# Substitutions in a minibinder against a CBM-cenC domain-containing protein

Target, CBM-cenC domain-containing protein: MADITHGAWIKDGKAVDKVFSNGKQVYGRNLISGSYDFSFGGITNNSGGTIQKVTMDSGEVALHVIGTSNSSGFYRWFNFPTTGKYVISAEVKGTGIVSRLGWENWEDPEQMASMTPTNDWQRVSRTTSFNSKGYAFDFYGTMDVYVRFLKLEKGTTATPYSLAPEDILK

Starting minibinder: SEEEEKEYQALLARMKELFKKHGVYVEPEDGTEEDAAENLGKFEMSPEELLAAVADVLPEELPELRRYYRRR

Predicted complex (target, then binder):
Amino acid sequence: MADITHGAWIKDGKAVDKVFSNGKQVYGRNLISGSYDFSFGGITNNSGGTIQKVTMDSGEVALHVIGTSNSSGFYRWFNFPTTGKYVISAEVKGTGIVSRLGWENWEDPEQMASMTPTNDWQRVSRTTSFNSKGYAFDFYGTMDVYVRFLKLEKGTTATPYSLAPEDILK
Amino acid sequence: SEEEEKEYQALLARMKELFKKHGVYVEPEDGTEEDAAENLGKFEMSPEELLAAVADVLPEELPELRRYYRRR
Repeated sequence: MADITHGAWIKDGKAVDKVFSNGKQVYGRNLISGSYDFSFGGITNNSGGTIQKVTMDSGEVALHVIGTSNSSGFYRWFNFPTTGKYVISAEVKGTGIVSRLGWENWEDPEQMASMTPTNDWQRVSRTTSFNSKGYAFDFYGTMDVYVRFLKLEKGTTATPYSLAPEDILK
Repeated sequence: SEEEEKEYQALLARMKELFKKHGVYVEPEDGTEEDAAENLGKFEMSPEELLAAVADVLPEELPELRRYYRRR
């Protein structure tokens, strides 16, 4: 499905937080304003990682990330709007191994795990295991990859990429 | 245009039927769940945005819904 415009659910000028179908959550509100074009700040190079924004033909921005070690790439601290569990997700393609992708808690494989990219976009997600006010999101590896469509949602259910409602609302 | 509005209303009518079939409901930011079919006209979405939302929520119904509206 090429060129599908990504939106957000908005009702009467207000965001919709979740949508359910047959009792199963199928949509959650993206909490990252500016995720479509990586216009939000705070992405920080770690251990010599190279990070560049690349505008794709379909209009979204991807991060081109080159890392040279298990600590090389980027991190971004997320402050959560309310204490709770959160899930982050993104699409990744490229070569190498993203050896550390997730929330910075090395003792929890749900929060931090490796990912082996391919030439096709693959969506990956990581949940926090504990109620939290925030976590650093780490993206490190010996890798040459592209990252797009970053989404942060309250809860533990990752849903397909959508825009933050604030990017649509005036 | 009048033709585009008729296509949009036909899309909404079919989408309402599908939302009822699949028990689709929403939680607005105030946390009170609402029936999506009964609120369909209150969602501020273009036809393309509605189809994108359905692609994520009811992907199996997307091929039928695209027959009501095709992006040019």

All structures and binding effects described here were predicted from computer models of the interface, and none was measured.

## H22W+V26E+E29Q

H22W+V26E+E29Q was expected to weaken the complex with the target severely. In the starting design, binder H22, in the first helix, made a backbone hydrogen bond with target N22. Binder V26, in the first strand, lay against target W9, V16 and V19. Binder E29, in the following loop, touched target K14, bonded to the backbone of A15 and formed a salt bridge with R29.

The variant could not be placed on the target with confidence. Putting a carboxylate among nonpolar side chains was a plausible cause, as was removing the charge needed for the salt bridge, but the individual effects could not be separated. The starting design remained the parent.

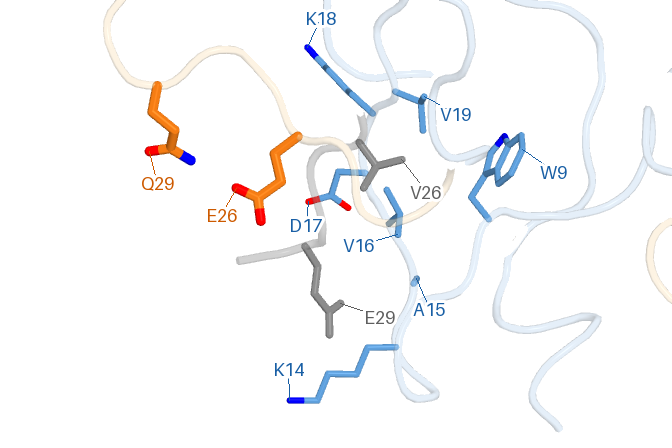
V26E and E29Q near target W9, V16, V19 and K14, with old side chains in gray, new ones in orange and target residues in blue. Here and below, any dashes link polar atoms that lie close in one sampled model; the text follows the consensus of the predictions, so the two can differ.

## V26I

V26I pushed predicted binding upward. Isoleucine kept the contacts that valine had made with target W9, V16 and V19. Elsewhere, binder H22 gained a further hydrogen bond to target N22 and binder A52 settled against target T5, while binder E34 stopped packing against target K11.

Isoleucine retains the β-branching that suits a strand and adds one carbon, so it probably filled this hydrophobic patch more completely. V26I was carried forward in the new parent.

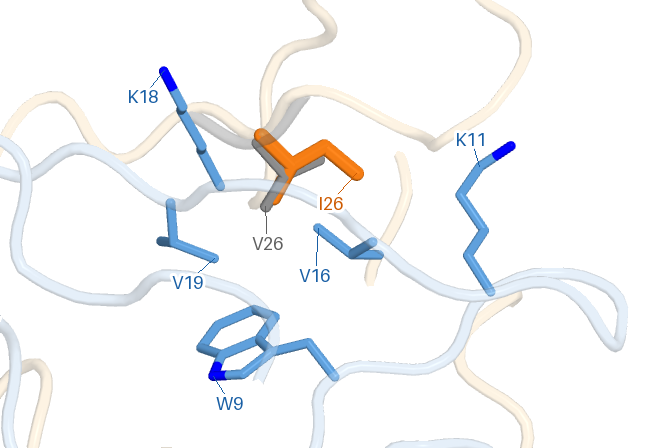
V26I with target W9, K11, V16, K18 and V19.

## E27G+F43H

Predicted binding strength for the E27G+F43H variant was far lower than for the parent. Binder E27 had paired its strand backbone with target D17 and K18 and rested against K18 and F20. Binder F43, in the second helix, had packed against target W9 and K11.

No reliable bound arrangement emerged for the variant. Glycine removes side-chain packing and tends to loosen a strand, while histidine offers a smaller, more polar ring to the target's tryptophan. Either change could have been responsible, and neither was kept.

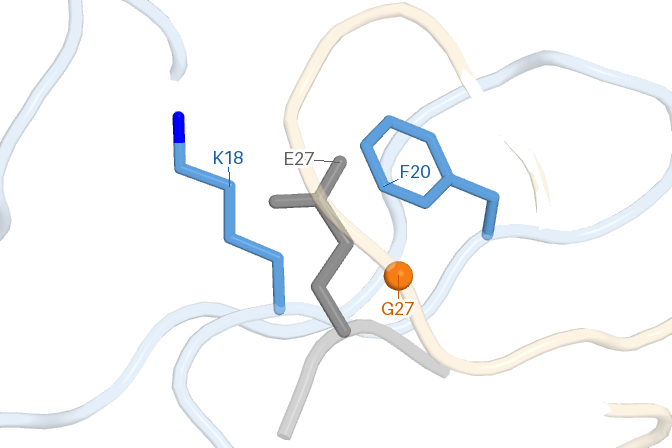
E27G beside target K18 and F20.

## K21Q+E29D

K21Q+E29D was expected to weaken the complex. Position 21, in the binder's first helix, only grazed target N22 as either lysine or glutamine. Binder E29 had packed against target K14 and A15, bonded to the A15 backbone and formed the salt bridge with R29, although it also lay near the like charge of target D17. Aspartate lost these interactions and kept just a marginal contact with D17.

Neighboring binder D30 gained a backbone hydrogen bond to target D17 and a salt bridge with target K154, evidently without making up the difference. The contacts suggested that aspartate was too short to replace glutamate, though K21Q was not tested separately. The parent was unchanged.

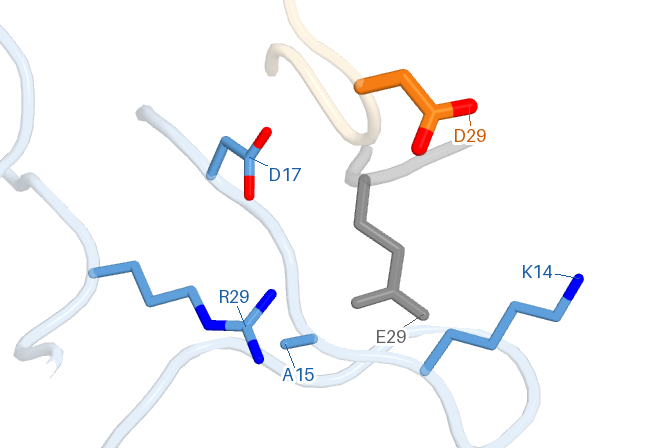
E29D with target K14, A15, D17 and R29.

## Y25K+E44A+M45G

Y25K+E44A+M45G drove predicted binding sharply downward. In the parent, Y25 in the first strand both packed against target F20 and bonded to its backbone. Binder E44, in the loop after the second helix, lay against target D12 despite their shared charge and hydrogen-bonded to the backbone of target G13. Binder M45 brushed target A8, W9 and I10.

The variant yielded no dependable model of the complex. Trimming adjacent loop residues to alanine and glycine may have left that segment too flexible, but the loss could not be assigned to any one substitution. All three were discarded.

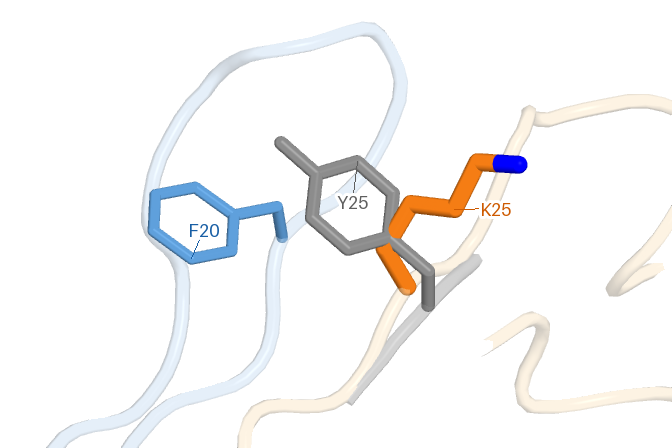
Y25K next to target F20.

## Y25V+D56S

Binding strength for the Y25V+D56S variant was predicted to be about level with that of the parent. Valine preserved the backbone hydrogen bond with target F20 but gave up tyrosine's packing against it. In the binder's third helix, D56 had made glancing contacts with target H6, V26, P160 and Y161, and serine made similarly light ones with target W9, V26 and Y27.

Binder H22 exchanged its additional bond to target N22 for a backbone bond to S21, binder G23 bonded to the N22 backbone, and binder E27 lost its packing on target F20. The even result suggested that an aromatic ring at position 25 was dispensable. The parent was retained.

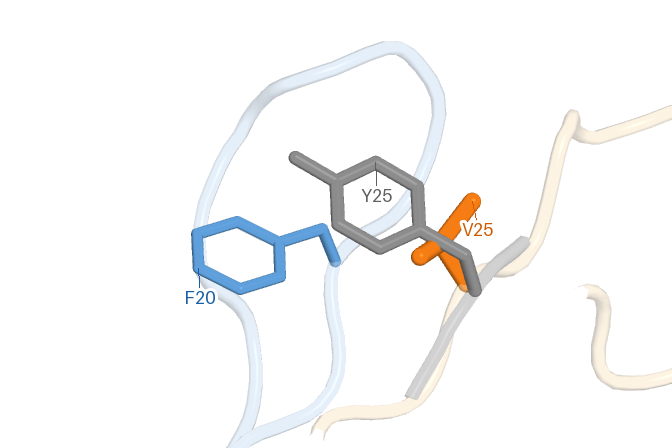
Y25V next to target F20.

## Y25L+D56N

Y25L+D56N was expected to strengthen the complex. Like valine, leucine at position 25 kept only the backbone bond with target F20. Binder N56 lightly touched the same target residues as aspartate had, along with T5, G7 and S162. Nearby, binder A52 gained a backbone hydrogen bond with target G7, while binder H22 lost its additional bond to target N22.

Replacing a carboxylate with a neutral amide of similar size may have let the third helix sit more comfortably against the target's N-terminal loop. Leucine could also have contributed, and both substitutions entered the parent.

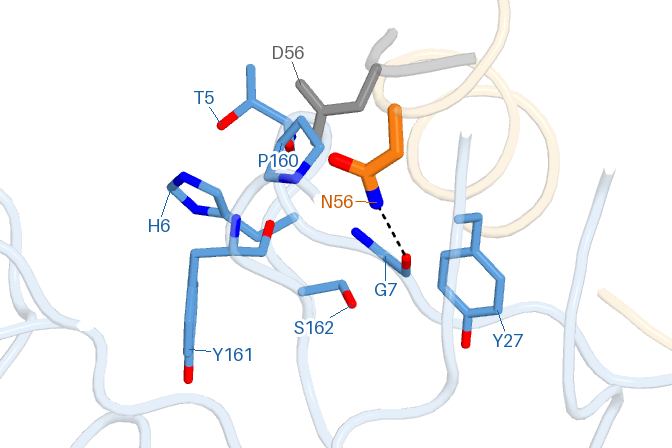
D56N among target T5, H6, G7, Y27, P160, Y161 and S162.

## E27Y+E34W

E27Y+E34W lowered predicted binding considerably. Tyrosine reproduced the contacts of binder E27, pairing with the backbone of target D17 and K18 and packing on K18 and F20. In the binder's second strand, W34 packed against target K11 where E34 had formed a salt bridge.

Binder E29 also lost its packing on target K14 and its backbone bond with A15, and binder A52 lost its bond with target G7, although binder H22 regained its bond to target N22. Tryptophan may have been a poor replacement for a charge partner of K11, but an effect of tyrosine could not be excluded. Neither was adopted.

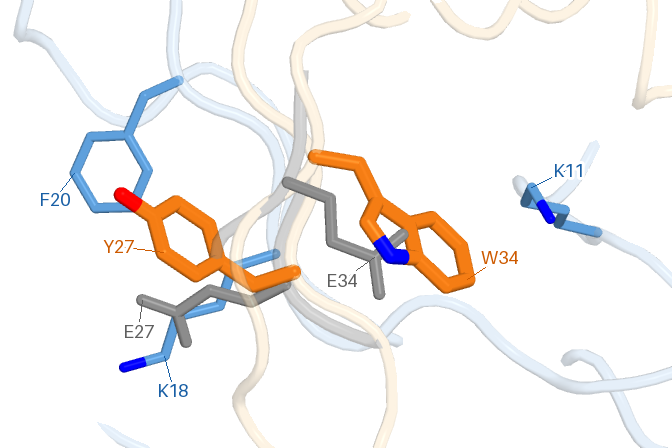
E27Y and E34W with target K11, K18 and F20.

## E27V

Computed binding strength for the E27V variant was far below that of the parent. Valine kept the backbone pairing with target D17 and K18 and the packing on K18 and F20, so its own contacts did not explain the drop.

The losses lay elsewhere. Binder E34 lost its salt bridge with target K11, binder K42 came away from the same lysine, and binder E29 no longer packed on target K14. New hydrogen bonds appeared from binder H22 and G23 to target N22 and from binder E29 to target A15. In this parent, valine may have shifted the strand enough to disturb the contacts around K11. The parent stayed as it was.

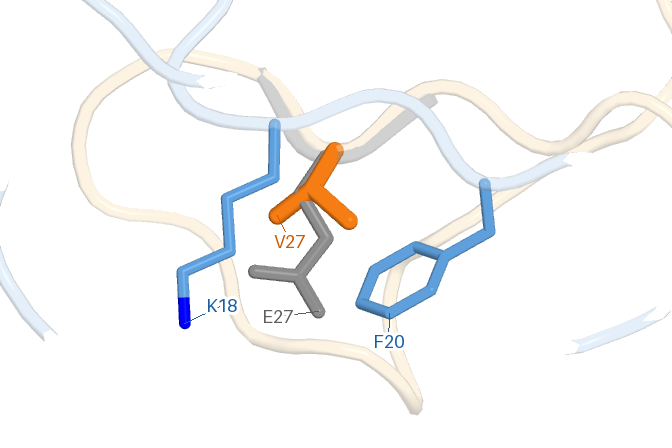
E27V beside target K18 and F20.

## E33K+L51Y

E33K+L51Y was expected to leave the complex essentially unchanged. Binder E33, in the second strand, had only skimmed target F20, whereas lysine packed against it, as its long aliphatic stem allows. In the third helix, binder L51 had packed on target I4, but tyrosine found no persistent contact. Binder R66 also lost its packing on I4.

A gain at F20 may have offset the losses at I4, or both sites may have mattered little. The substitutions were not carried forward.

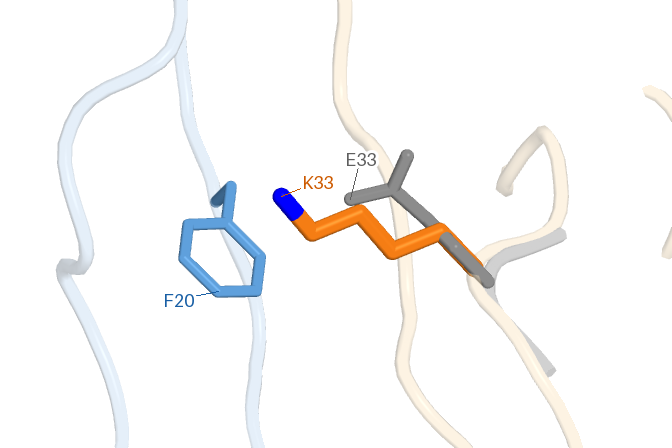
E33K next to target F20.

## E27V+P28G+L62I

E27V+P28G+L62I moved predicted binding upward. Binder V27 again kept the contacts with target D17, K18 and F20. At position 28 in the same strand, proline had grazed target A15, V16 and D17, and glycine grazed A15 and D17. Position 62, in the fourth helix, had no consistent target contact before or after. Binder N56 gained packing on target Y27, while binder E29 lost its K14 packing and A15 backbone bond, and binder R66 left target I4.

Because E27V alone had been strongly unfavorable in the same parent, P28G, L62I or both must have changed its effect. This time the salt bridge between binder E34 and target K11 survived. Removing the rigid proline may have let the strand accommodate valine, although an indirect role for I62 remained possible. All three substitutions joined the parent.

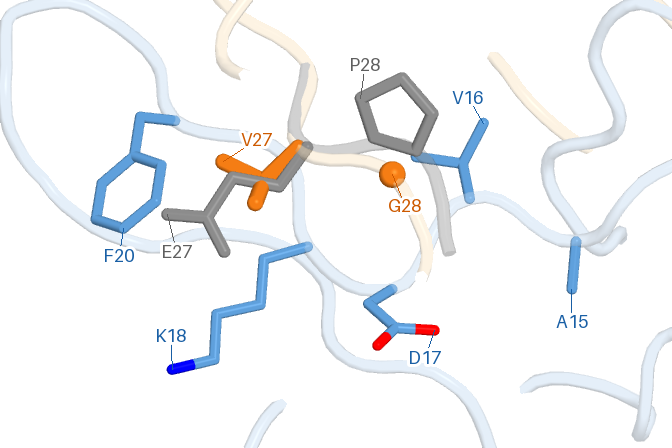
E27V and P28G along target A15, V16, D17, K18 and F20.

## L25R+E49L

Predicted binding strength for the L25R+E49L variant was higher than for the parent. Arginine maintained the backbone bond with target F20 without adding a side-chain contact. In the binder's third helix, E49 had only brushed target I168, whereas leucine packed against it. Binder H22 also gained a backbone hydrogen bond to target S21.

Pairing leucine with an isoleucine in the target's C-terminal helix offered the simplest explanation, but arginine's share was unknown. This variant became the parent.

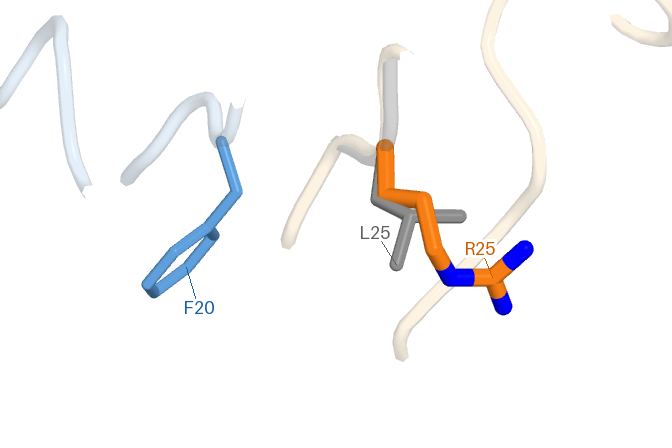
L25R next to target F20.

## F19I

F19I was expected to weaken the complex. Binder F19, in the first helix, had packed against target W9, which isoleucine scarcely reached. Binder N56 lost its hydrogen bond to the backbone of target G7, and binder E29 came close to the like charge of target D17. Binder N56 and V57 gained packing on target T5 and Y27, respectively.

The longer, flat phenylalanine side chain probably covered the tryptophan in a way that isoleucine could not. F19 was retained.

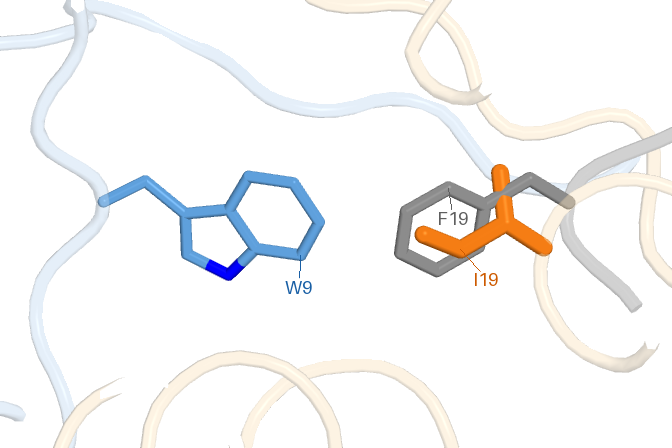
F19I beside target W9.

## R25L+E44F+E60D

R25L+E44F+E60D sent predicted binding steeply downward. Leucine at position 25 kept the backbone bond with target F20, but binder H22 lost the bond to target S21 that had appeared with L25R+E49L. Binder E44 had sat near the like charge of target D12, and phenylalanine instead packed on target I10 and bonded to its backbone. Position 60, in the fourth helix, made no lasting target contact in either form.

The changes at position 44 looked favorable in isolation, and the contacts did not account for so large a decline. The parent was kept.

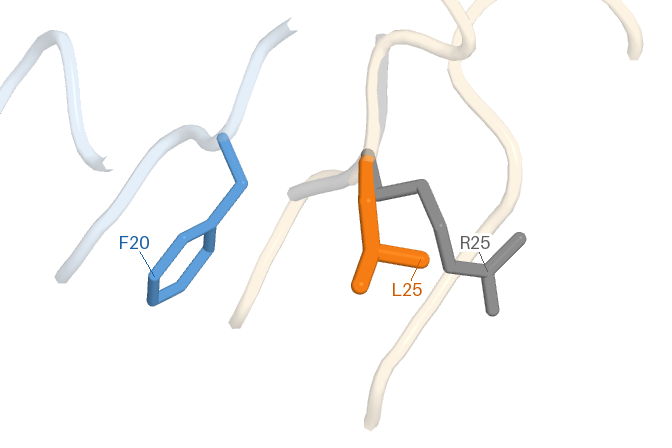
R25L next to target F20.

## F43L+E44F

Binding strength for the F43L+E44F variant was modeled as lower than for the parent. Leucine still packed on target W9 and K11, and binder F44 again made packing and backbone contacts with target I10. However, the binder shifted on the target. Binder M45 gained packing on target W9, and binder L49 on A8 and W9. Meanwhile, binder H22 and A53 lost their backbone bonds to target S21 and W9, respectively, and binder A52 came away from target I4.

A smaller residue at position 43, a bulky ring at 44 or both may have reseated the binder less favorably. Both variants containing E44F scored below the parent, though neither isolated it. These substitutions were not adopted.

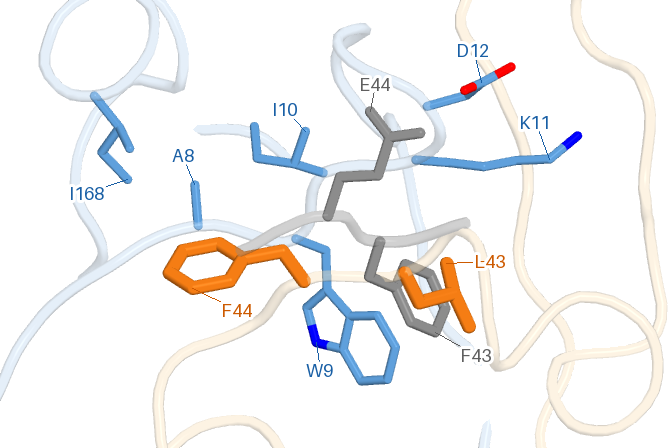
F43L and E44F with target A8, W9, I10, K11, D12 and I168.

## Final design

The best design overall was the parent produced by L25R+E49L. Relative to the starting sequence it carried Y25R+V26I+E27V+P28G+E49L+D56N+L62I. It was predicted to bind far more strongly than the starting design, and its interface was modeled with confidence.

Final minibinder: SEEEEKEYQALLARMKELFKKHGVRIVGEDGTEEDAAENLGKFEMSPELLLAAVANVLPEEIPELRRYYRRR

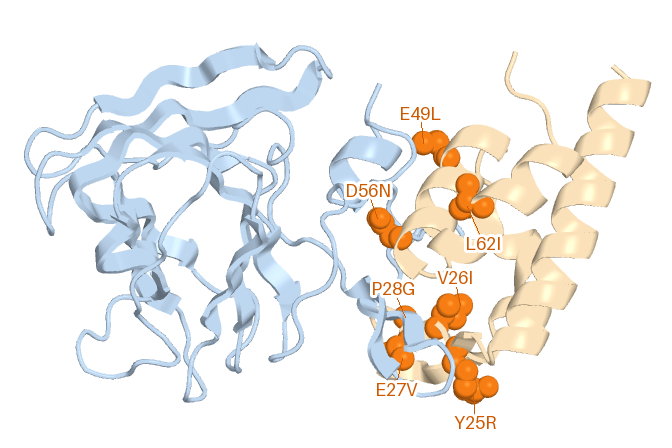
The whole final complex, with the target in pale blue, the binder in pale orange and the side chains that differ from the start as orange spheres.

## What the target wants from a binder

The predictions favored hydrophobic enclosure of target W9 by binder F19, I26, F43, A53 and V57, with I26 also reaching target K11, V16 and V19. Single substitutions supported phenylalanine over isoleucine at position 19 and isoleucine over valine at 26. Variants that put a polar residue at 26 or 43 fared very poorly, although each carried other changes.

The models also favored a binder strand paired with the backbone of target D17, K18 and F20 through positions 25 and 27. Position 25 accepted several kinds of side chain, with arginine in the best design. Position 27 depended on context, and valine was favored only alongside P28G+L62I.

Around this core, the preferred design kept glutamates at binder positions 29 and 34 for salt bridges with target R29 and K11, and binder N39 and K42 also packed on K11. Along the third helix, it placed leucine at 49 against target I168, alanines at 52 and 55 against I4 and T5, and neutral asparagine at 56 bonded to the G7 backbone.

The predictions argued against shortening or neutralizing binder E29, disrupting the salt bridge to target K11, or reducing the aromatic cover of target W9. They also gave no support to replacing binder E44 with phenylalanine, even though that relieved an apparent repulsion with target D12.